The starting design is a 69-residue minibinder with two short strands and three helices, and it has no well-defined position on its target, a HEAT-repeat-containing lyase from Enterobacteriaceae. All structures and binding effects described here are computed, and none is measured.

Target sequence: MIKSTNVRRATAFAISVINDKATIPLLINLLKDPNGDVRNWAAFAININKYDNSDIRDCFVEMLQDKNEEVRIEAIIGLSYRKDKRVLSVLCDELKKNTVYDDIIEAAGELGDKTLLPVLDTMLYKFDDNEIITSAIDKLKRS

Starting binder sequence: MLRIGKGKDEKLTKEEAEKALEIIKPYVSPENYKRLKTVLDALFETEDKEKQAEAYNEIAEALKEGKEN

In silico complex, binder last:
Amino acid sequence: MIKSTNVRRATAFAISVINDKATIPLLINLLKDPNGDVRNWAAFAININKYDNSDIRDCFVEMLQDKNEEVRIEAIIGLSYRKDKRVLSVLCDELKKNTVYDDIIEAAGELGDKTLLPVLDTMLYKFDDNEIITSAIDKLKRS
Amino acid sequence: MLRIGKGKDEKLTKEEAEKALEIIKPYVSPENYKRLKTVLDALFETEDKEKQAEAYNEIAEALKEGKEN
């Protein structure tokens, strides 16, 4: 493992700007980095380049419990885009919190699991008919 | 969310960028390596912090545009 955190962060950042599946093994290693910024950049690079395999999904599932909040959010987004239902319980728990990021609400719509409709309906009463919430509900009803 | 160039301290040295390129080289085509080298060199060829910030912001915008397809 390279000792410099800045080098590892620059590595993750640099490979995010290209689409090259040969970088996937390096990205998977960087998802396991001890530094949260490095893990976050690696997850972002995987998501924007739309890489997908079972190792990526398994890593993202473990990252749902990551100590770094930005990493947890990126993993939720990543699994939701890939329609991986293993994110469902964590996503539902996030939607029930007093403060919910827009990215989490959008992820609910992307996952496409109608069991999320009751919690999203409750959120409309809580958050003044937020357009992002309405959009997620509409996506779920059309799926 | 992309946060490139918004850290308080930009501590990436030219030596660190070169080490990152060496790590990346076996994983990319020669053409993609040249692209990455050009991007990282542009970030460190100037000592002007304003130009460095502009280069970081241009990369951030390119990443947002690269989300399509």

Do the binder mutations E10F and L63A together make the modelled association less stable? No, it is predicted to become more stable, and the binder now settles into a defined position. F10, in its second strand, rests against the target's R9 and F13, while A63, in its third helix, only grazes the target's I48. An aromatic ring probably suits a neighbouring phenylalanine and the hydrocarbon stem of an arginine better than a charged glutamate does, but this trial cannot divide the credit. Both mutations carry forward into the best design so far.

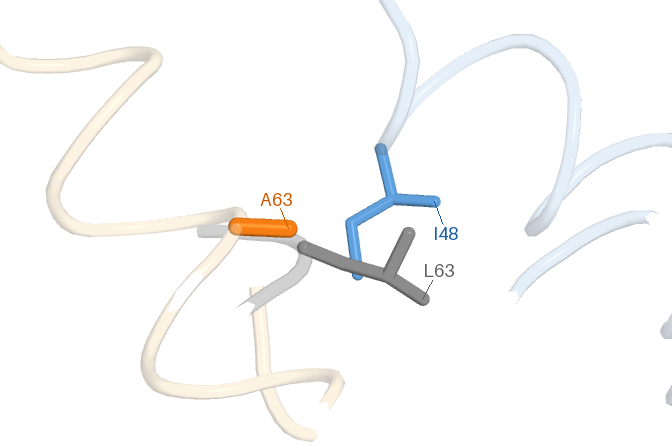
L63A near target I48, with the old binder overlaid on the new pose; in the close-ups the old side chain is gray, the new one orange and target residues blue. Each close-up shows one of several predicted models, with close polar atoms joined by dashes; the text goes by what most predictions agree on, which may be fewer bonds.

Can I order K6P with R35K without losing predicted binding? Yes, binding is expected to hold steady. In the loop between the binder's strands, proline keeps lysine's contacts with the target's W41 and F44 but gives up a hydrogen bond to N40. In the second helix, R35K removes a marginal contact with the target's I18. Meanwhile, binder M1 meets target Y101, and binder R3 gains contact with target I73 and a salt bridge to D103. Gains may offset losses, and neither mutation is kept.

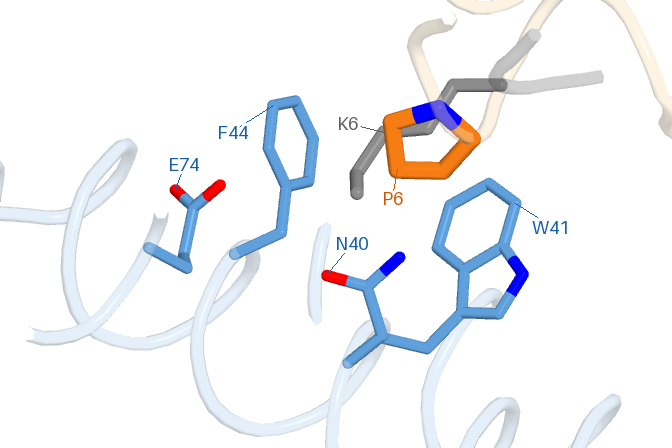
K6P with the target's N40, W41, F44 and E74.

Is the I23V variant predicted to be a stronger binder than the best design so far, or a weaker one? Neither; it is modelled as about equivalent. Position 23, in the binder's first helix, lies against the target's I2 with either side chain. Valine is one carbon smaller but still branched and nonpolar, which appears sufficient. Isoleucine stays.

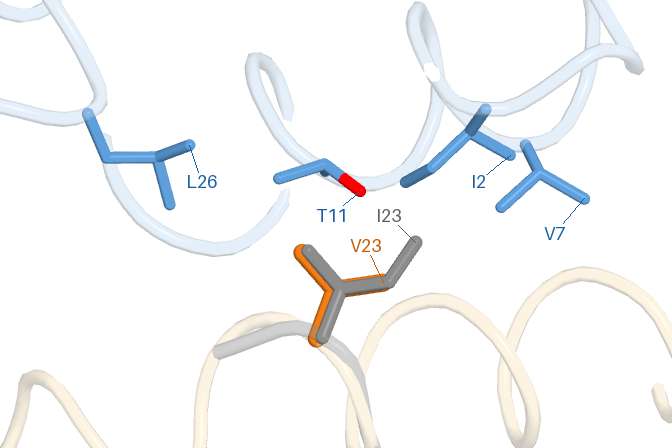
I23V with the target's I2, V7, T11 and L26.

What do L12F and I24T do to the computed strength of the complex? Nothing notable. In the binder's second strand, L12 touches only target A10, whereas phenylalanine also reaches N6, R9 and F13. In the first helix, the smaller, more polar T24 keeps target I15 but loses T11. Binder K8 gains target W41, and binder K11 gains target R9 and a salt bridge to D37. However, binder K6 lets go of target N40 and F44, and binder F10 loses target R9. The interface is rearranged without a net benefit, so the pair is dropped.

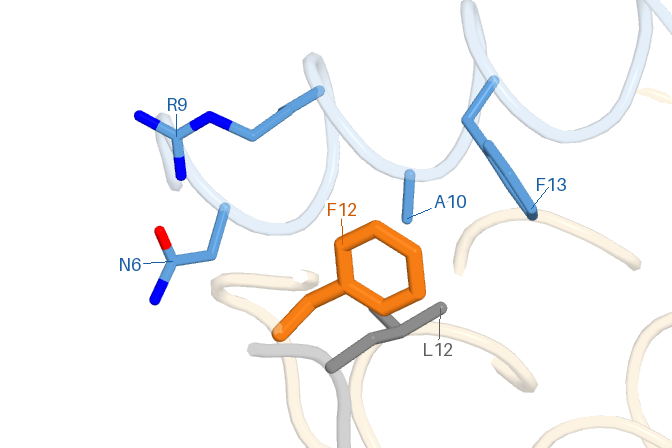
L12F with the target's N6, R9, A10 and F13.

Does M1I render the binder less effective in the predictions? No, it is about equally effective. Methionine at the start of the first strand lies against the target's Y81, while isoleucine merely brushes D103. Losing that aromatic neighbour at no evident cost suggests that this end of the binder contributes little. M1 remains.

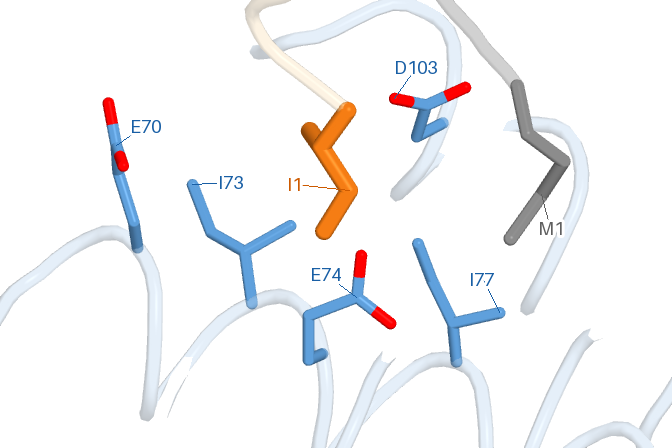
M1I with the target's E70, I73, E74, I77 and D103, the old binder overlaid on the new pose.

I'm planning to introduce A20N. What happens to predicted binding? It decreases, and the binder no longer has a reliable placement. Binder A20, in the first helix, sets its methyl group against the target's A10 and T11. Such small residues let two helices approach closely, so the larger, polar asparagine probably lacks both room and suitable hydrogen-bond partners. Alanine is retained.

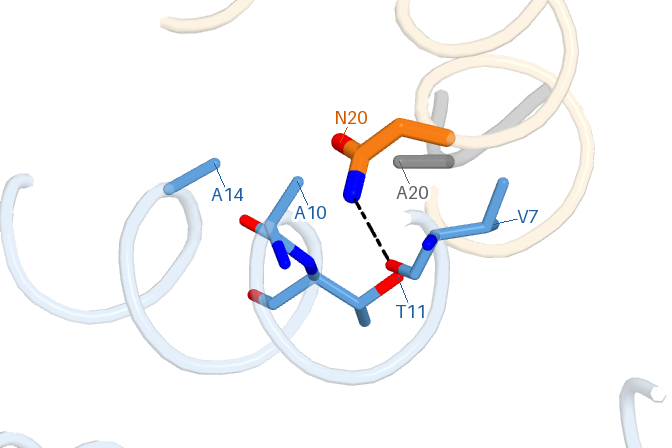
A20N with the target's V7, A10, T11 and A14.

Do G7R, E16L and L36R make the modelled association less stable? Yes, it is predicted to become less stable. In the binder's loop, G7 scarcely reaches target W41, whereas arginine lies against W41 and F44, hydrogen-bonds to N40 and forms a salt bridge with E74. Binder K6, however, loses target N40 and F44. In the first helix, L16 still touches target N6 and V7 but cannot make glutamate's hydrogen bond to N6. In the second helix, R36 keeps target I18 but loses A14, and nearby binder N32 loses I18. The missing hydrogen bonds and a charge beside a nonpolar patch may outweigh the gains, which include new contacts from binder R3, I4 and L12. No single mutation can be blamed, and none is kept.

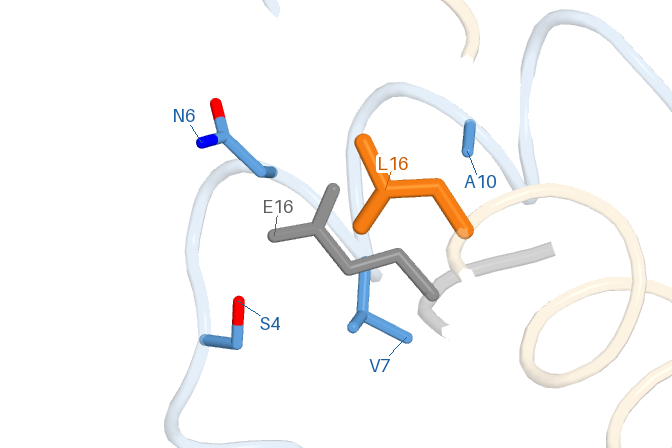
E16L with the target's S4, N6, V7 and A10.

Can I order I23E with A63L without losing predicted binding? No, binding likely drops, and the model cannot place the binder with confidence. I23E puts a charge where isoleucine meets the target's nonpolar I2, a plausible cause given that valine is tolerated there. But A63L also restores a larger side chain where alanine grazes target I48, and the two effects cannot be separated. The best design so far is unchanged.

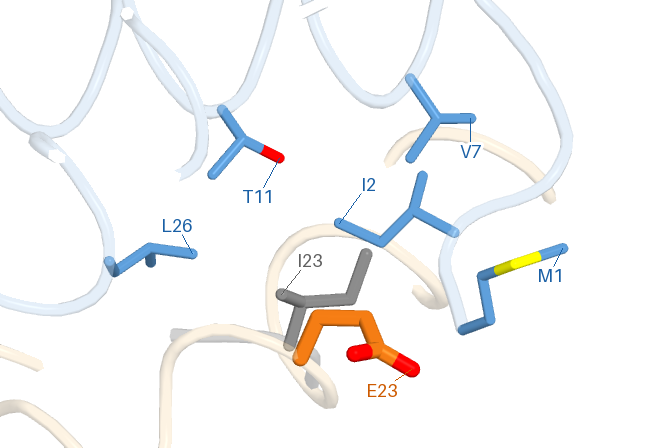
I23E with the target's M1, I2, V7, T11 and L26.

Is the variant with L12N and A20Y predicted to be a stronger binder than the best design so far, or a weaker one? A much weaker one, with no dependable position on the target. Both mutations affect binder residues that touch the target's A10. One makes a nonpolar strand residue polar, and the other puts a large ring where alanine fits against A10 and T11. Crowding at position 20 would agree with the A20N result, though L12N may contribute. Both are discarded.

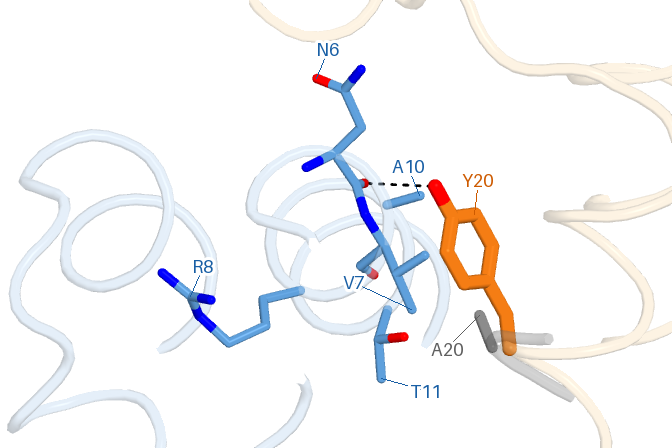
A20Y with the target's N6, V7, R8, A10 and T11.

What does N32A do to the computed strength of the complex? It weakens it. N32, in the binder's second helix, rests on the target's I18 and hydrogen-bonds to D20, both in a loop. Alanine has no side-chain group that can make that bond, and it hardly reaches I18. Since this mutation is made alone, it supports the value of asparagine here, probably for both its reach and its amide. N32 stays.

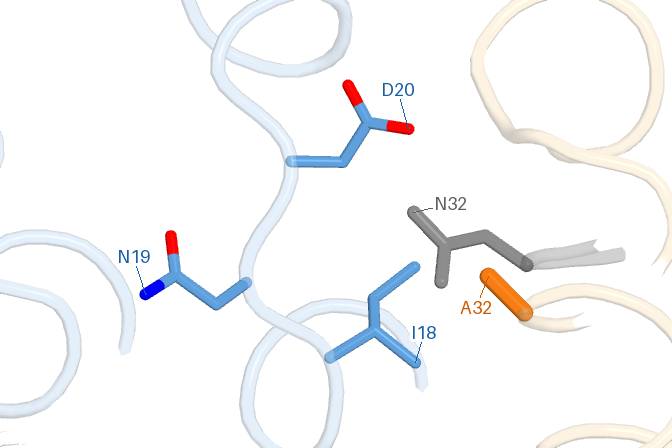
N32A with the target's I18, N19 and D20.

Does A20H render the binder less effective in the predictions? Yes, far less effective, and its placement becomes uncertain. Histidine brings a bulky, polar ring to the spot where alanine meets the target's A10 and T11. Asparagine, tyrosine and histidine at binder position 20 all accompany the loss of a defined pose, which points to a tight space suited to a small side chain. A20 is kept again.

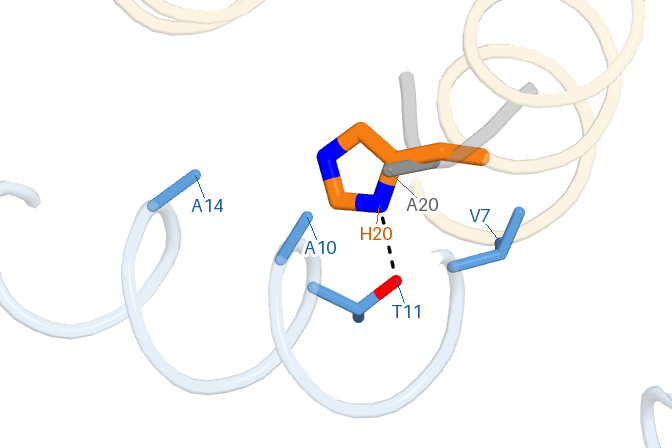
A20H with the target's V7, A10, T11 and A14.

I'm planning to introduce G66Q. What happens to predicted binding? It stays about the same. This loop position near the binder's end makes no lasting contact with the target as either residue. Elsewhere, binder I23 gains target L26, while binder R3, A20 and L40 lose target I77, T11 and F13 respectively, with no evident net effect. The mutation is not adopted.

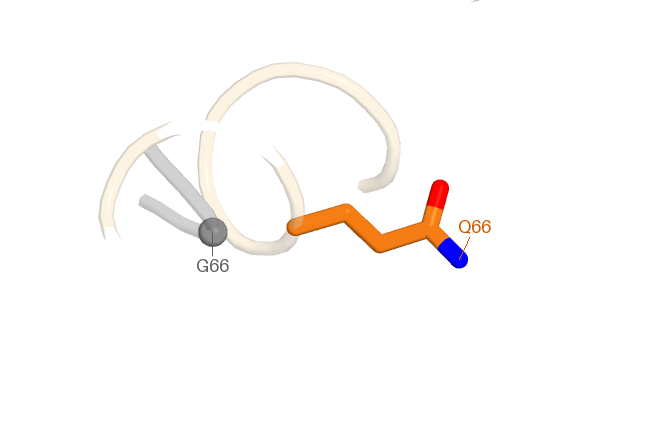
G66Q with the old binder overlaid on the new pose and no target residue close enough to draw.

Do K6A, L12Y and Y27R make the modelled association less stable? Yes, predicted stability falls. Alanine at binder position 6 loses the hydrogen bond to target N40 and, unlike proline, also the contacts with W41 and F44. In the first helix, R27 keeps target L26 but loses tyrosine's contact with T23. Binder Y12 adds target N6 and F13 to its contact with A10, while binder F10 loses target R9. Uncovering the target's two aromatic rings may be costly, but this combination does not isolate that effect. All three are set aside.

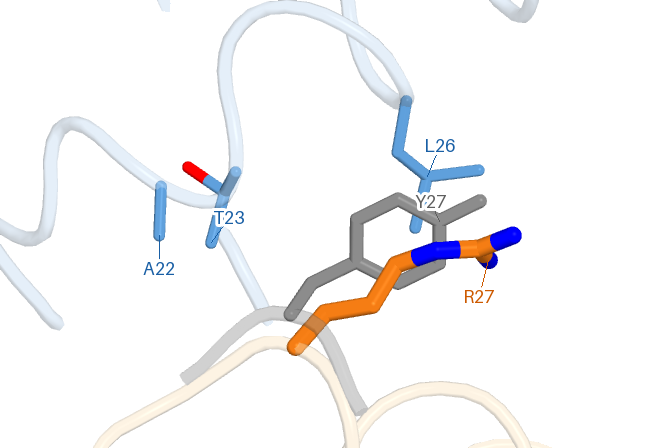
Y27R with the target's A22, T23 and L26.

Can I order V28M without losing predicted binding? Yes, binding is expected to improve. In the loop after the binder's first helix, valine touches the target's I18 and D20. Methionine keeps both and extends to T23, although binder L40 loses target F13. The longer, flexible side chain probably fills this edge of the interface more fully. V28M joins E10F and L63A in the best design so far.

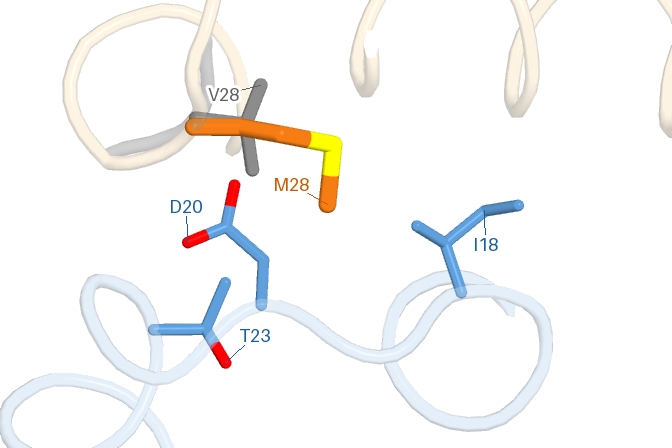
V28M with the target's I18, D20 and T23.

Is the variant with I24L, A60L and A63V predicted to be a stronger binder than the best design so far, or a weaker one? Neither; it is modelled as roughly equivalent, though the binder shifts. Binder L24 keeps target T11 and I15 but loses A14. In the third helix, L60 turns glancing contacts with target F44 and I48 into fuller ones, V63 adds target V17 to I48, and I59 also gains V17. Against this, binder Y27, M28 and L36 lose target T23, I18 and V17 respectively. Closer packing on one side seems to be paid for on the other, and these mutations do not carry forward.

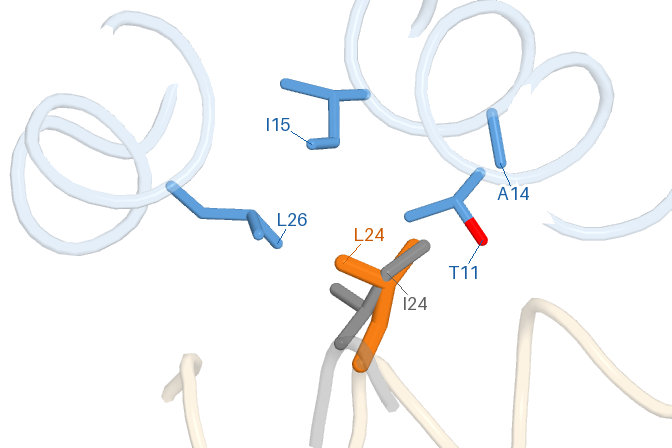
I24L with the target's T11, A14, I15 and L26.

What do R3I, M28V and A63L do to the computed strength of the complex? They strengthen it greatly, and the binder shifts position. In the first strand, R3 touches target F44 and forms a salt bridge with E74, whereas isoleucine nestles against target F13 and W41. Binder V28 keeps target I18 and D20 but gives up T23. At position 63, leucine meets target S16 and F44 in place of alanine's contact with I48. Binder I59 gains target F13 and V17, and binder K8 forms a salt bridge with target D37. Binder N32 and V39 lose their packing against target I18 and V17 respectively, and binder K6 loses a hydrogen bond to target N40, though one from its backbone is present in the resulting model. Better nonpolar coverage of the target's aromatic residues plausibly explains the gain, but none of the three mutations is tested alone. All are kept.

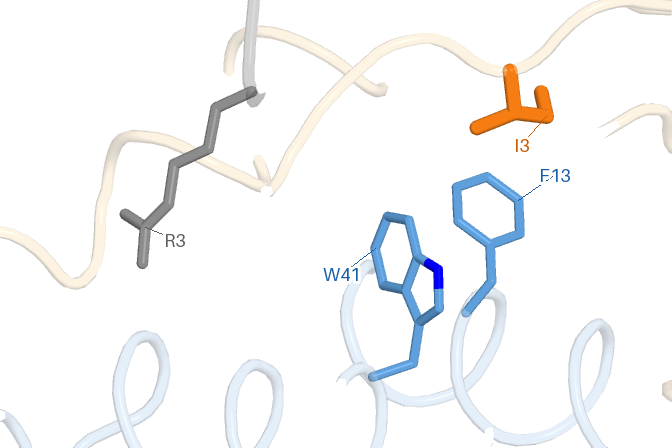
R3I with the target's F13 and W41, the old binder overlaid on the new pose.

This design is the best overall, with a confidently modelled interface and far better predicted binding than the start. Because positions 28 and 63 return to their original residues, it differs from the start only by R3I and E10F, which both touch the target's F13 and W41.

Final binder sequence: MLIIGKGKDFKLTKEEAEKALEIIKPYVSPENYKRLKTVLDALFETEDKEKQAEAYNEIAEALKEGKEN

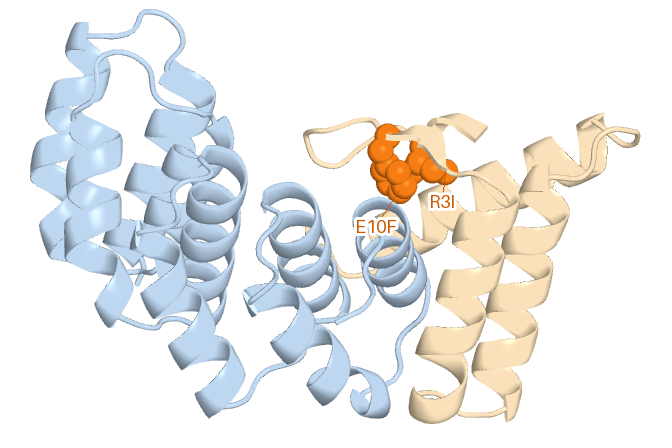
The whole final complex, with the target pale blue, the binder pale orange and side chains that differ from the start shown as orange spheres.

The predictions favor a binder that covers the target's F13, W41 and F44 with nonpolar groups. Binder I3 and F10 are central to this, supported by L12, I59, L63 and the hydrocarbon stem of K6. Along the target helix carrying A10, T11, A14 and I15, they favor a small alanine at binder position 20, with branched nonpolar residues at 24 and 36. A similar residue at binder position 23 suits target I2. Binder Y27 covers target L26, and position 28 takes valine or methionine beside target I18, with methionine favored in the one direct comparison.

Polar contacts border this core. Binder N32 and the backbone of S29 hydrogen-bond to target D20, binder E16 to target N6, and the backbone of binder K6 to target N40, while binder K8 pairs with target D37. The clearest things to avoid are a larger, polar side chain at binder position 20 and trimming N32 to alanine. Charges at binder positions 23 and 36 and alanine at position 6 also look unfavorable, although that evidence comes only from combined mutations.